# Nanobody substitutions at the interface with a heavy-metal-associated domain

The target is a heavy-metal-associated domain-containing protein from Bacteroidota.

Target sequence: MIKVFKTNIDSPDHADLVKNSLLMKFPGFRIDFDLEDSDRILRVEGGYFRAEEISGCLKEHGFTCVDLPIDLSFDI

Starting nanobody, numbered sequentially along the chain: QVQLVQSGGGLVQAGGSLRLSCAASVRLSSLGRIGWYRQAPGKQRELVADISNGGIAFYADSGKGRFTISRDNAKNTVYLQMNRLKPEDTAVYYCHALDQWDVDIEAWGQGTQVTVSS

Folding the sequences together gives this model.
């Protein structure tokens, strides 16, 4: 399952903090950032997960995210 | 739209101290994070310190142990206390804030010059 998010994460230091937090909740997931993209992209790949589990983790660190685009949450 | 008005900064000798201030046009509790970046000539802008809406501070290694971020919620103002300043701290310092709810809302202050002479 792959989901892509637009985020407001604004530095590599913050990206590392969030990535480590996500990997504690989702061991073995692939967590990738593209902070050079104007949308400051977060890509999450792994088993089944809900978008709100990702946004909840980001909010704990004072960040927000939005699903981008919601159709990418379904790999048919 | 969030507006950030900076004050403080200036010229100081190495070993000295400065306090930067940043006043927000909104309650600090409506911001996800607020803090400072800096940019020296010919260098990329870098995070210095910020603080989350829950009050958890983050400090970059370059200022860790010398810089302290704090909030005054009643004044909607965040402070960066910079101690034991080094010539390497010379840069333009920018206040930066992220909205707590809207991923597209962020704000930058106007910038303030900090110059540390040897």
């Amino acid at each position: 399952m792959i989901k892509v998010f637009k985020t407001n994460i604004d530095s590599p230091d913050h990206a590392d903090l969030v990535k480590n937090s996500l990997l504690m909740k989702f061991p073995g997931f692939r967590i990738d950032f593209d902070l050079e993209d104007s949308d400051r992209i977060l890509r999450v790949e792994g088993g089944y997960f809900r978008a709100e589990e990702i946004s909840g983790c980001l909010k704990e660190h004072g960040f927000t995210c939005v699903d981008l685009p919601i159709d990418l949450s379904f790999d048919i | 739209q969030v507006q950030l008005v900076q004050s403080g900064g200036g010229l100081v000798q190495a070993g000295g101290s400065l306090r930067l201030s940043c006043a927000a046009s909104v309650r600090l509790s409506s911001l996800g994070r607020i803090g400072w970046y800096r940019q020296a000539p010919g260098k990329q802008r870098e995070l210095v310190a910020d603080i989350s809406n829950g009050g958890i501070a983050f400090y970059a290694d370059s200022g860790k142990g010398r810089f302290t971020i704090s909030r005054d919620n009643a004044k909607n103002t965040v402070y960066l206390q910079m101690n034991r300043l080094k010539p390497e701290d010379t840069a333009v310092y920018y206040c930066h804030a992220l909205d707590q709810w809207d991923v597209d809302i962020e704000a930058w202050g106007q910038g303030t010059q900090v110059t540390v002479s040897s």

Nothing here was measured in the laboratory: the structures and all changes in binding are computed predictions.

## The CDR loops and the target surface around Phe63

R33Y+F58T gives a large predicted loss against the starting design, which remains the parent. In the parent, Arg33 of CDR1 hydrogen-bonds to the backbone of target His61 and lies against target Gly62 and Phe63, while Phe58 of CDR2 rests on target Asp13. The mutant cannot be placed reliably. Tyrosine lacks arginine's flexible reach and threonine offers less surface than phenylalanine, so either could be responsible.

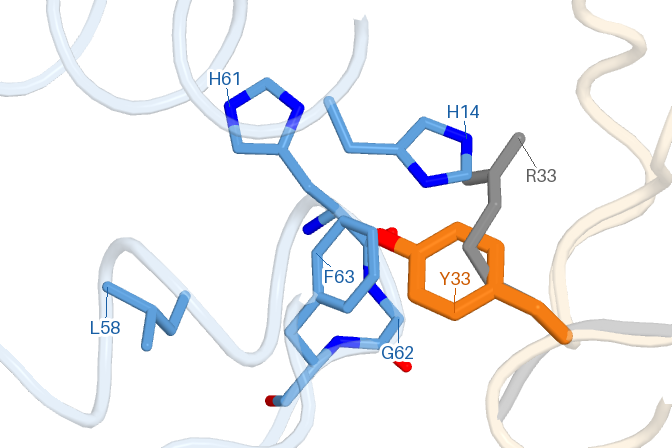
R33Y laid onto the parent's pose near target His61, Gly62 and Phe63, with the old side chain gray, the new one orange and target residues blue. Each close-up shows one of several predicted models, with close polar atoms joined by dashes; some don't hold up in repeat predictions, and the text doesn't count them.

I105E+E106Q, in CDR3, yields a predicted gain and becomes the parent. Position 105 makes no lasting contact either way. Gln106 gives up the glutamate's salt bridge to target Arg40 and only grazes that residue and target Asp10, while the backbone of binder Gln100 gains a hydrogen bond to target Thr64. The bridge is evidently dispensable, and removing a negative charge near Asp10 may help.

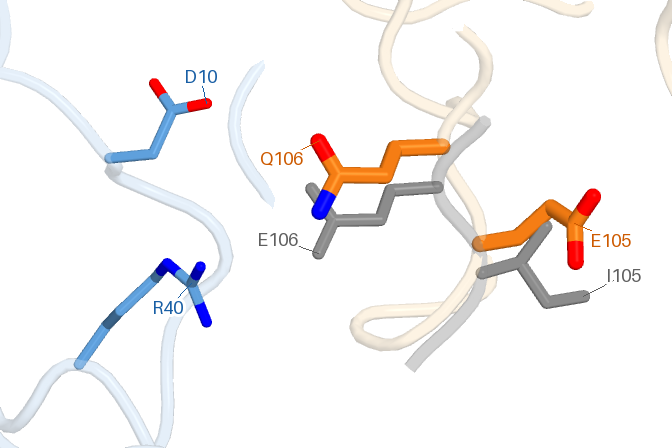
E106Q and I105E with target Asp10 and Arg40.

With N53T+L98I, the result is a predicted loss, and the parent is kept. CDR2 position 53 has no steady contact before or after. In CDR3, Leu98 sits against target Asn8 and Phe63, whereas Ile98 merely brushes target Asp10. The pose shifts, moving binder Arg33 toward target His14 and breaking the hydrogen bond from framework Tyr37 to target Asp10. Isoleucine branches closer to the backbone and may fit this site less well.

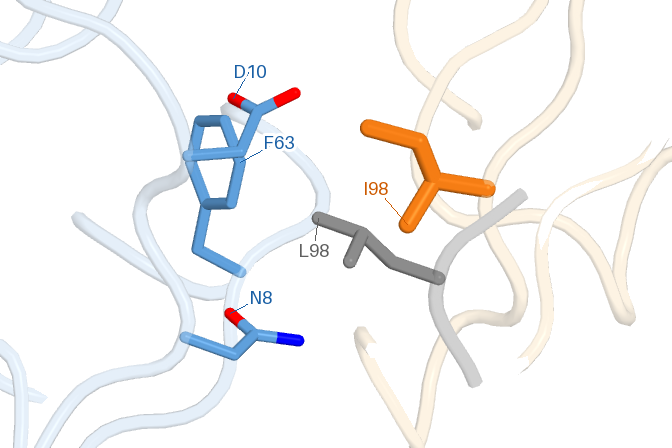
L98I with target Asn8, Asp10 and Phe63.

D50S+D102S+V103P brings a predicted gain, and all three substitutions carry forward. Ser50 in CDR2 keeps the hydrogen bond to target His14, and Ser102 in CDR3 touches the target only lightly, as the aspartate did. Val103 covered target Lys6, Thr7, Asn8, Thr64 and Val66, of which Pro103 retains only Lys6. Elsewhere, binder Arg33 and Ser52 gain hydrogen bonds to the backbone of target Gly62 and Glu60, respectively. These bonds, or the removal of negative charge facing an acidic target, may outweigh the lost packing.

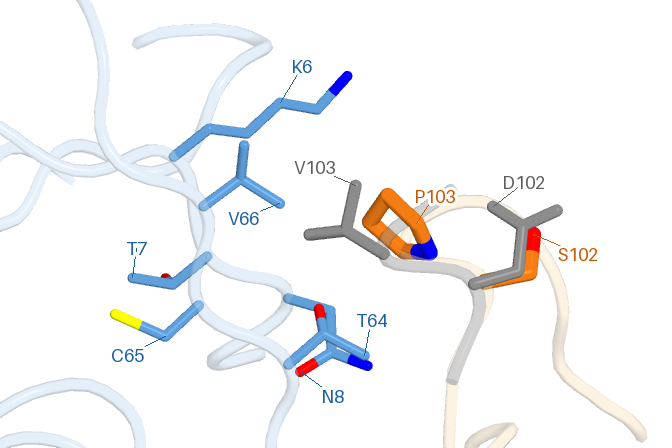
V103P and D102S with target Lys6, Thr7, Asn8, Thr64 and Val66.

## CDR2 and CDR3 along the target helices

For F58R+D99S+W101Q the predicted loss is large, and the parent stands. The mutant has no reliable pose. It removes the Phe58 ring from target Asp13 and the Trp101 ring from target Lys59, while Asp99 had only marginal contacts to lose. The broad aromatic surfaces may be what it misses, even though arginine could in principle pair with Asp13.

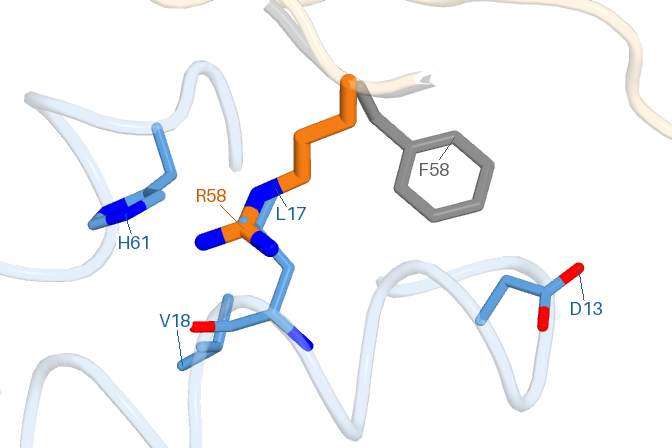
F58R laid onto the parent's pose near target Asp13, Leu17 and His61.

S52D+L98R+D104V produces a large predicted loss and is dropped. Again no convincing complex forms. In the parent, Ser52 bonds to the backbone of target Glu60 and touches His61, Leu98 meets target Asn8 and Phe63, and Asp104 grazes target Lys6. Aspartate near Glu60 could be repelled, and arginine brings bulk and charge to a site that held a hydrophobic side chain.

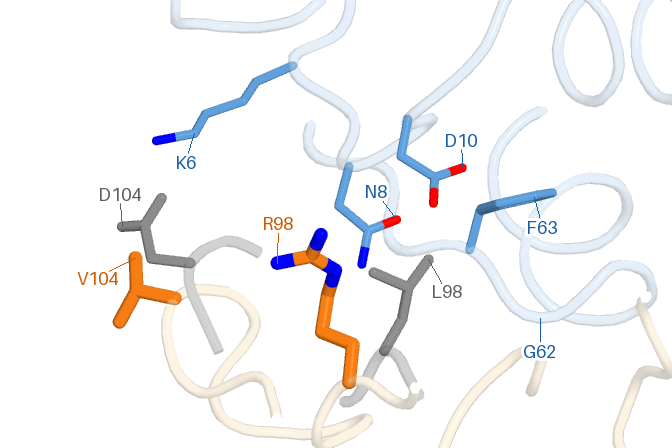
L98R and D104V laid onto the parent's pose near target Lys6, Asn8, Asp10 and Phe63.

A predicted loss follows S52T+I56T+W101Y, leaving the parent unchanged. Thr52 still touches target His61 but loses the bond to the Glu60 backbone. In the same loop, Thr56 gives up isoleucine's packing against both residues. Tyr101 leaves target Lys59 and only skims Thr64. Each substitution thins the contact with the end of this target helix, which plausibly explains the outcome.

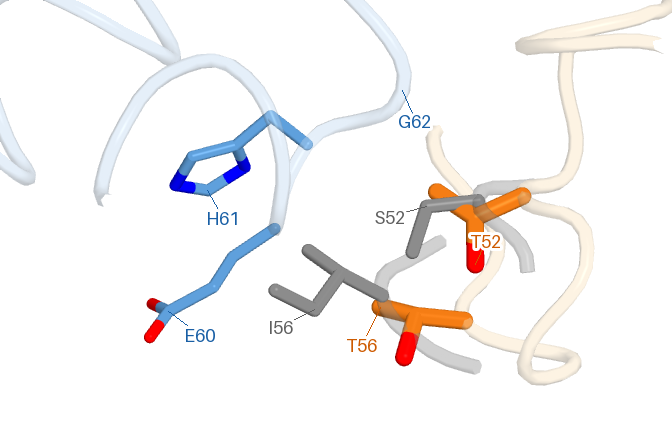
S52T and I56T with target Glu60, His61 and Gly62.

R33S+L98I+D104E registers a predicted loss and is not retained. The nanobody binds in a different modelled pose: Ser33 meets target Asp16, Leu17 and Asn20, Ile98 meets target Asn20 and Leu23, and Glu104 has no stable partner. The move suggests that Arg33 and Leu98, which both lie against target Phe63 in the parent, help fix the original orientation.

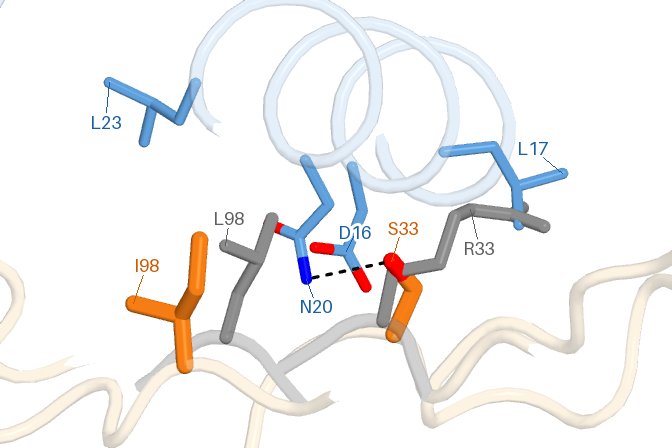
R33S and L98I, with the old binder laid onto the new pose, near target Asp16, Leu17, Asn20 and Leu23.

## CDR3 at the target strands and CDR2 at His14 and His61

Q100A+P103V gives a predicted gain and takes over as parent. Ala100 replaces a glutamine that only brushed target Lys59 and Thr64. The restored Val103 again covers target Thr7, Asn8 and Val66 as well as Lys6. This broader packing probably compensates for the loss of the hydrogen bonds from binder Arg33 to target Gly62 and from binder Ser52 to target Glu60. It also suggests that the earlier gain came despite the proline.

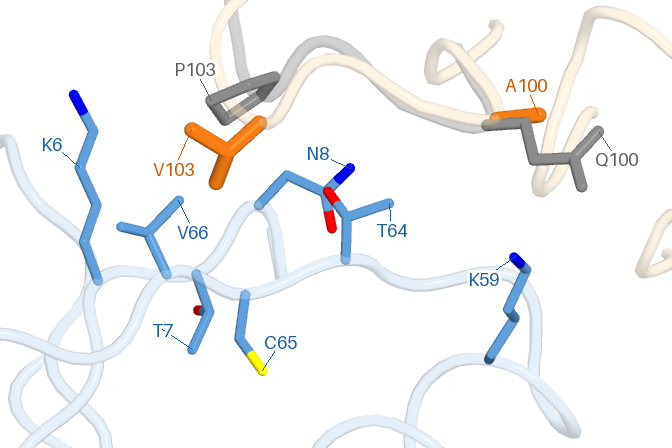
P103V and Q100A with target Lys6, Thr7, Asn8, Lys59, Thr64 and Val66.

S52T+A100Q+Q106K shows a large predicted loss, so the parent stays. No dependable pose is available to explain it. In the parent, Ser52 lies against target His61, whereas Ala100 and Gln106 contribute little direct contact. Threonine's extra methyl group may be hard to accommodate beside His61.

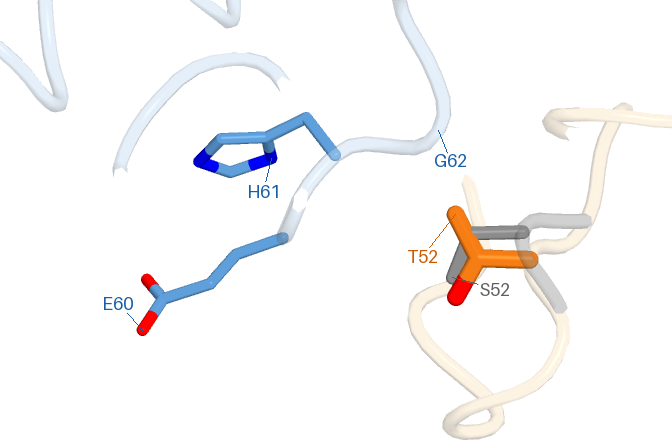
S52T with target Glu60, His61 and Gly62.

The outcome for S50D+A100Q+Q106K is a predicted loss, and it is set aside. Asp50 keeps the hydrogen bond to target His14, and Gln100 stays marginal at target Thr64. Lys106 forms a salt bridge to target Asp10, but binder Tyr37 and His96, the latter in CDR3, lose their hydrogen bonds to that residue. The lysine may displace these partners, and renewed CDR2 contacts with target Glu60 do not make up the difference.

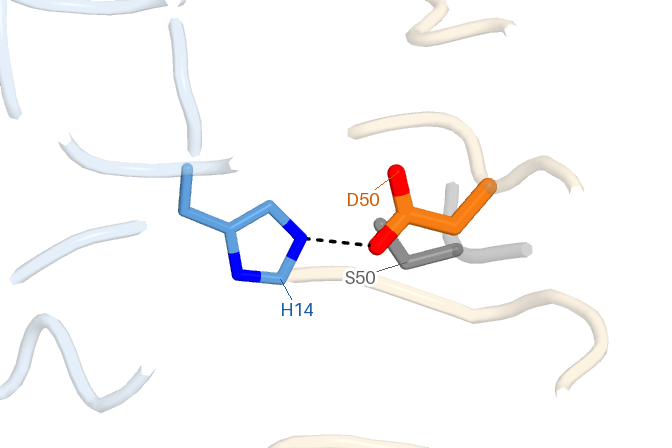
S50D with target His14.

S50D+Q106K, without the change at position 100, also gives a predicted loss against the parent, which is retained. The same exchange appears: Lys106 pairs with target Asp10, binder Tyr37 and His96 let go, and Asp50 still bonds to target His14. Gln100 is therefore not needed for the loss, although the effects of Asp50 and Lys106 remain unseparated.

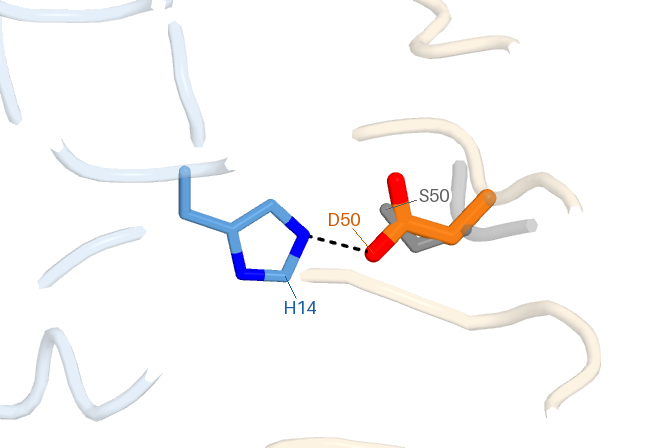
S50D beside target His14.

## The surroundings of target Asp10 and the flanking contacts

F58H+L98R incurs a large predicted loss and is not carried forward. His58 keeps the contact with target Asp13 and adds Leu17. Arg98 still meets target Asn8 and Phe63, and it adds a hydrogen bond to the Asn8 backbone and a salt bridge to Asp10. Binder His96, however, loses its hold on Asp10. The new bonds may not repay that loss and the cost of burying a charge.

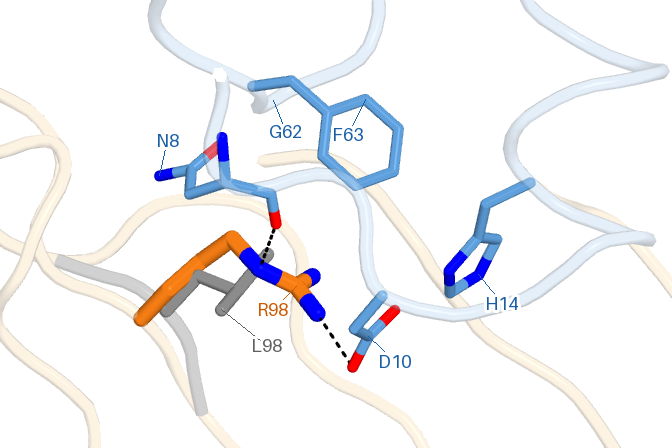
L98R with target Asn8, Asp10, His14 and Phe63.

S50D+A57P+Q106K amounts to a predicted loss, and the parent holds. Pro57 in CDR2 adds only a glancing contact with target Leu17, and Asp50 still bonds to target His14. Lys106 again pairs with target Asp10 as the bonds from binder Tyr37 and His96 disappear, and binder Arg33 loses its packing against target Gly62. The proline does not rescue the other two substitutions.

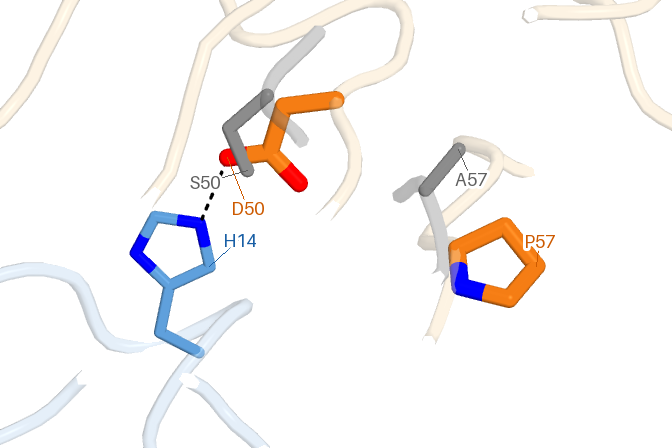
S50D and A57P with target His14.

With S50D+S52T+Q106K, the predicted loss is large and the mutant is discarded. It has no trustworthy pose, whereas S50D+Q106K alone keeps one and loses less. In this background, the comparison isolates S52T as harmful and supports the inference that there is little room beside target His61.

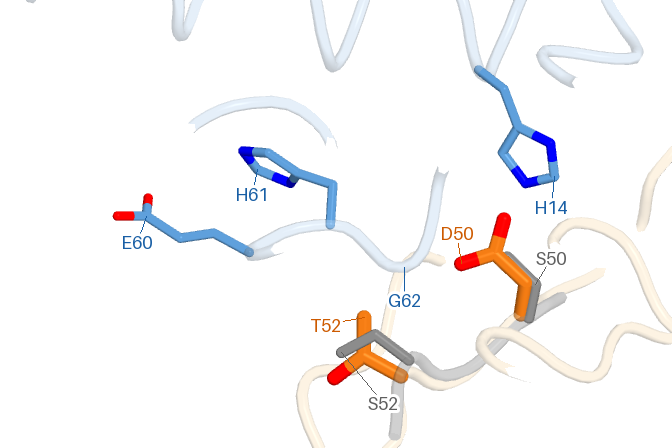
S52T and S50D laid onto the parent's pose near target His14, Glu60, His61 and Gly62.

L98Y+A100G leads to a predicted loss and is not adopted. Tyr98 preserves the packing against target Asn8 and Phe63 and hydrogen-bonds to target Asp10 and His14, while Gly100 remains marginal at target Thr64. Binder Gln106 also gains a bond to Asp10, but Tyr37 and His96 lose theirs. The larger ring may disturb the existing arrangement, and glycine may loosen the loop.

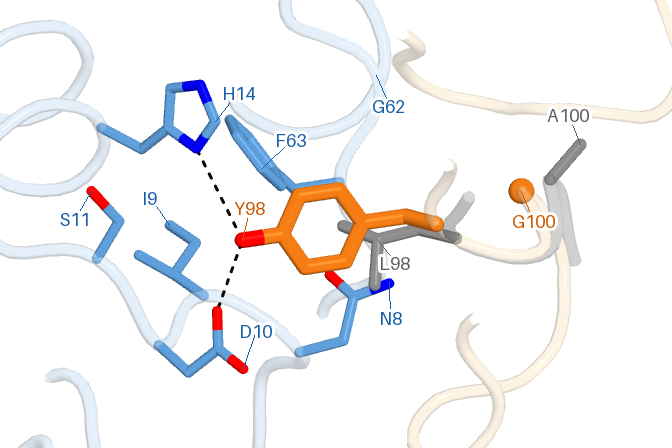
L98Y and A100G with target Asn8, Asp10, His14 and Phe63.

For L98R+D104Q, the model predicts a large loss, so the parent is kept. Arg98 forms a salt bridge to target Asp10 and leaves Phe63, and binder His96 again separates from Asp10. Neutral Gln104 cannot maintain the salt bridge that Asp104 makes with target Lys6 in this parent, and it only grazes target Ser38. Binder Val103 also loses target Thr7, so the damage appears to spread along CDR3.

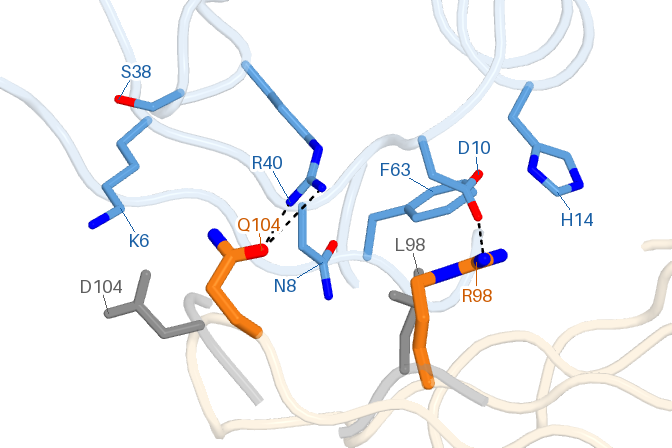
L98R and D104Q with target Lys6, Asn8, Asp10, Ser38 and Phe63.

L98R+V103P+D104N results in a large predicted loss and is not kept. Arg98 trades target Asn8 and Phe63 for a salt bridge to Asp10, from which binder His96 again detaches. Pro103 touches only target Thr64, and Asn104 loses the bridge to target Lys6. CDR3 thus gives up much of its hold on the target strands, a likely cause of the decline.

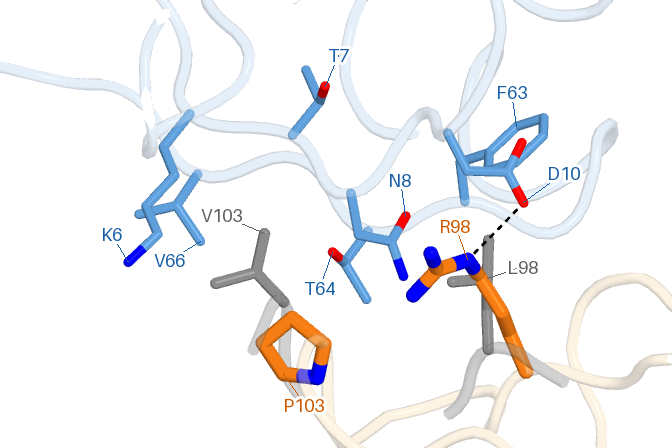
V103P and L98R with target Lys6, Thr7, Asn8, Asp10, Phe63, Thr64 and Val66.

## The complex and the preferences of the target

The best design carries D50S+Q100A+D102S+I105E+E106Q. It shows a large predicted gain over the start, with moderate confidence in the modelled interface.

Final sequence: QVQLVQSGGGLVQAGGSLRLSCAASVRLSSLGRIGWYRQAPGKQRELVASISNGGIAFYADSGKGRFTISRDNAKNTVYLQMNRLKPEDTAVYYCHALDAWSVDEQAWGQGTQVTVSS

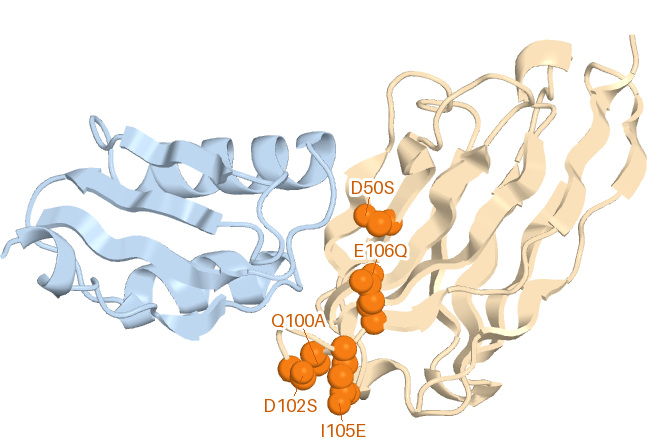
The final complex, with the target pale blue, the binder pale orange and the side chains that differ from the start as orange spheres.

Most substitutions were tested in combination, so preferences at single positions are largely inferred. At the center, the predictions favor the long, flexible Arg33 reaching the backbone of target His61, and the hydrophobic Leu98 against target Asn8 and Phe63. Target Asp10 is best served by hydrogen bonds from binder Tyr37 and His96, with a neutral glutamine at position 106. Along the target strands, the favored residues are Val103 for packing and the acidic Asp104 opposite target Lys6. On the helices, they are small serines at 50 and 52 beside target His14 and His61, framework Leu47 against His14, and the aromatic Phe58 and Trp101 against target Asp13 and Lys59.

The predictions disfavor threonine at 52, isoleucine or bulkier residues at 98, and the removal of Arg33 or the aromatic rings. They also disfavor reaching for target Asp10 with Arg98 or Lys106: every mutant that forms such a salt bridge loses the His96 hydrogen bond and shows a predicted loss.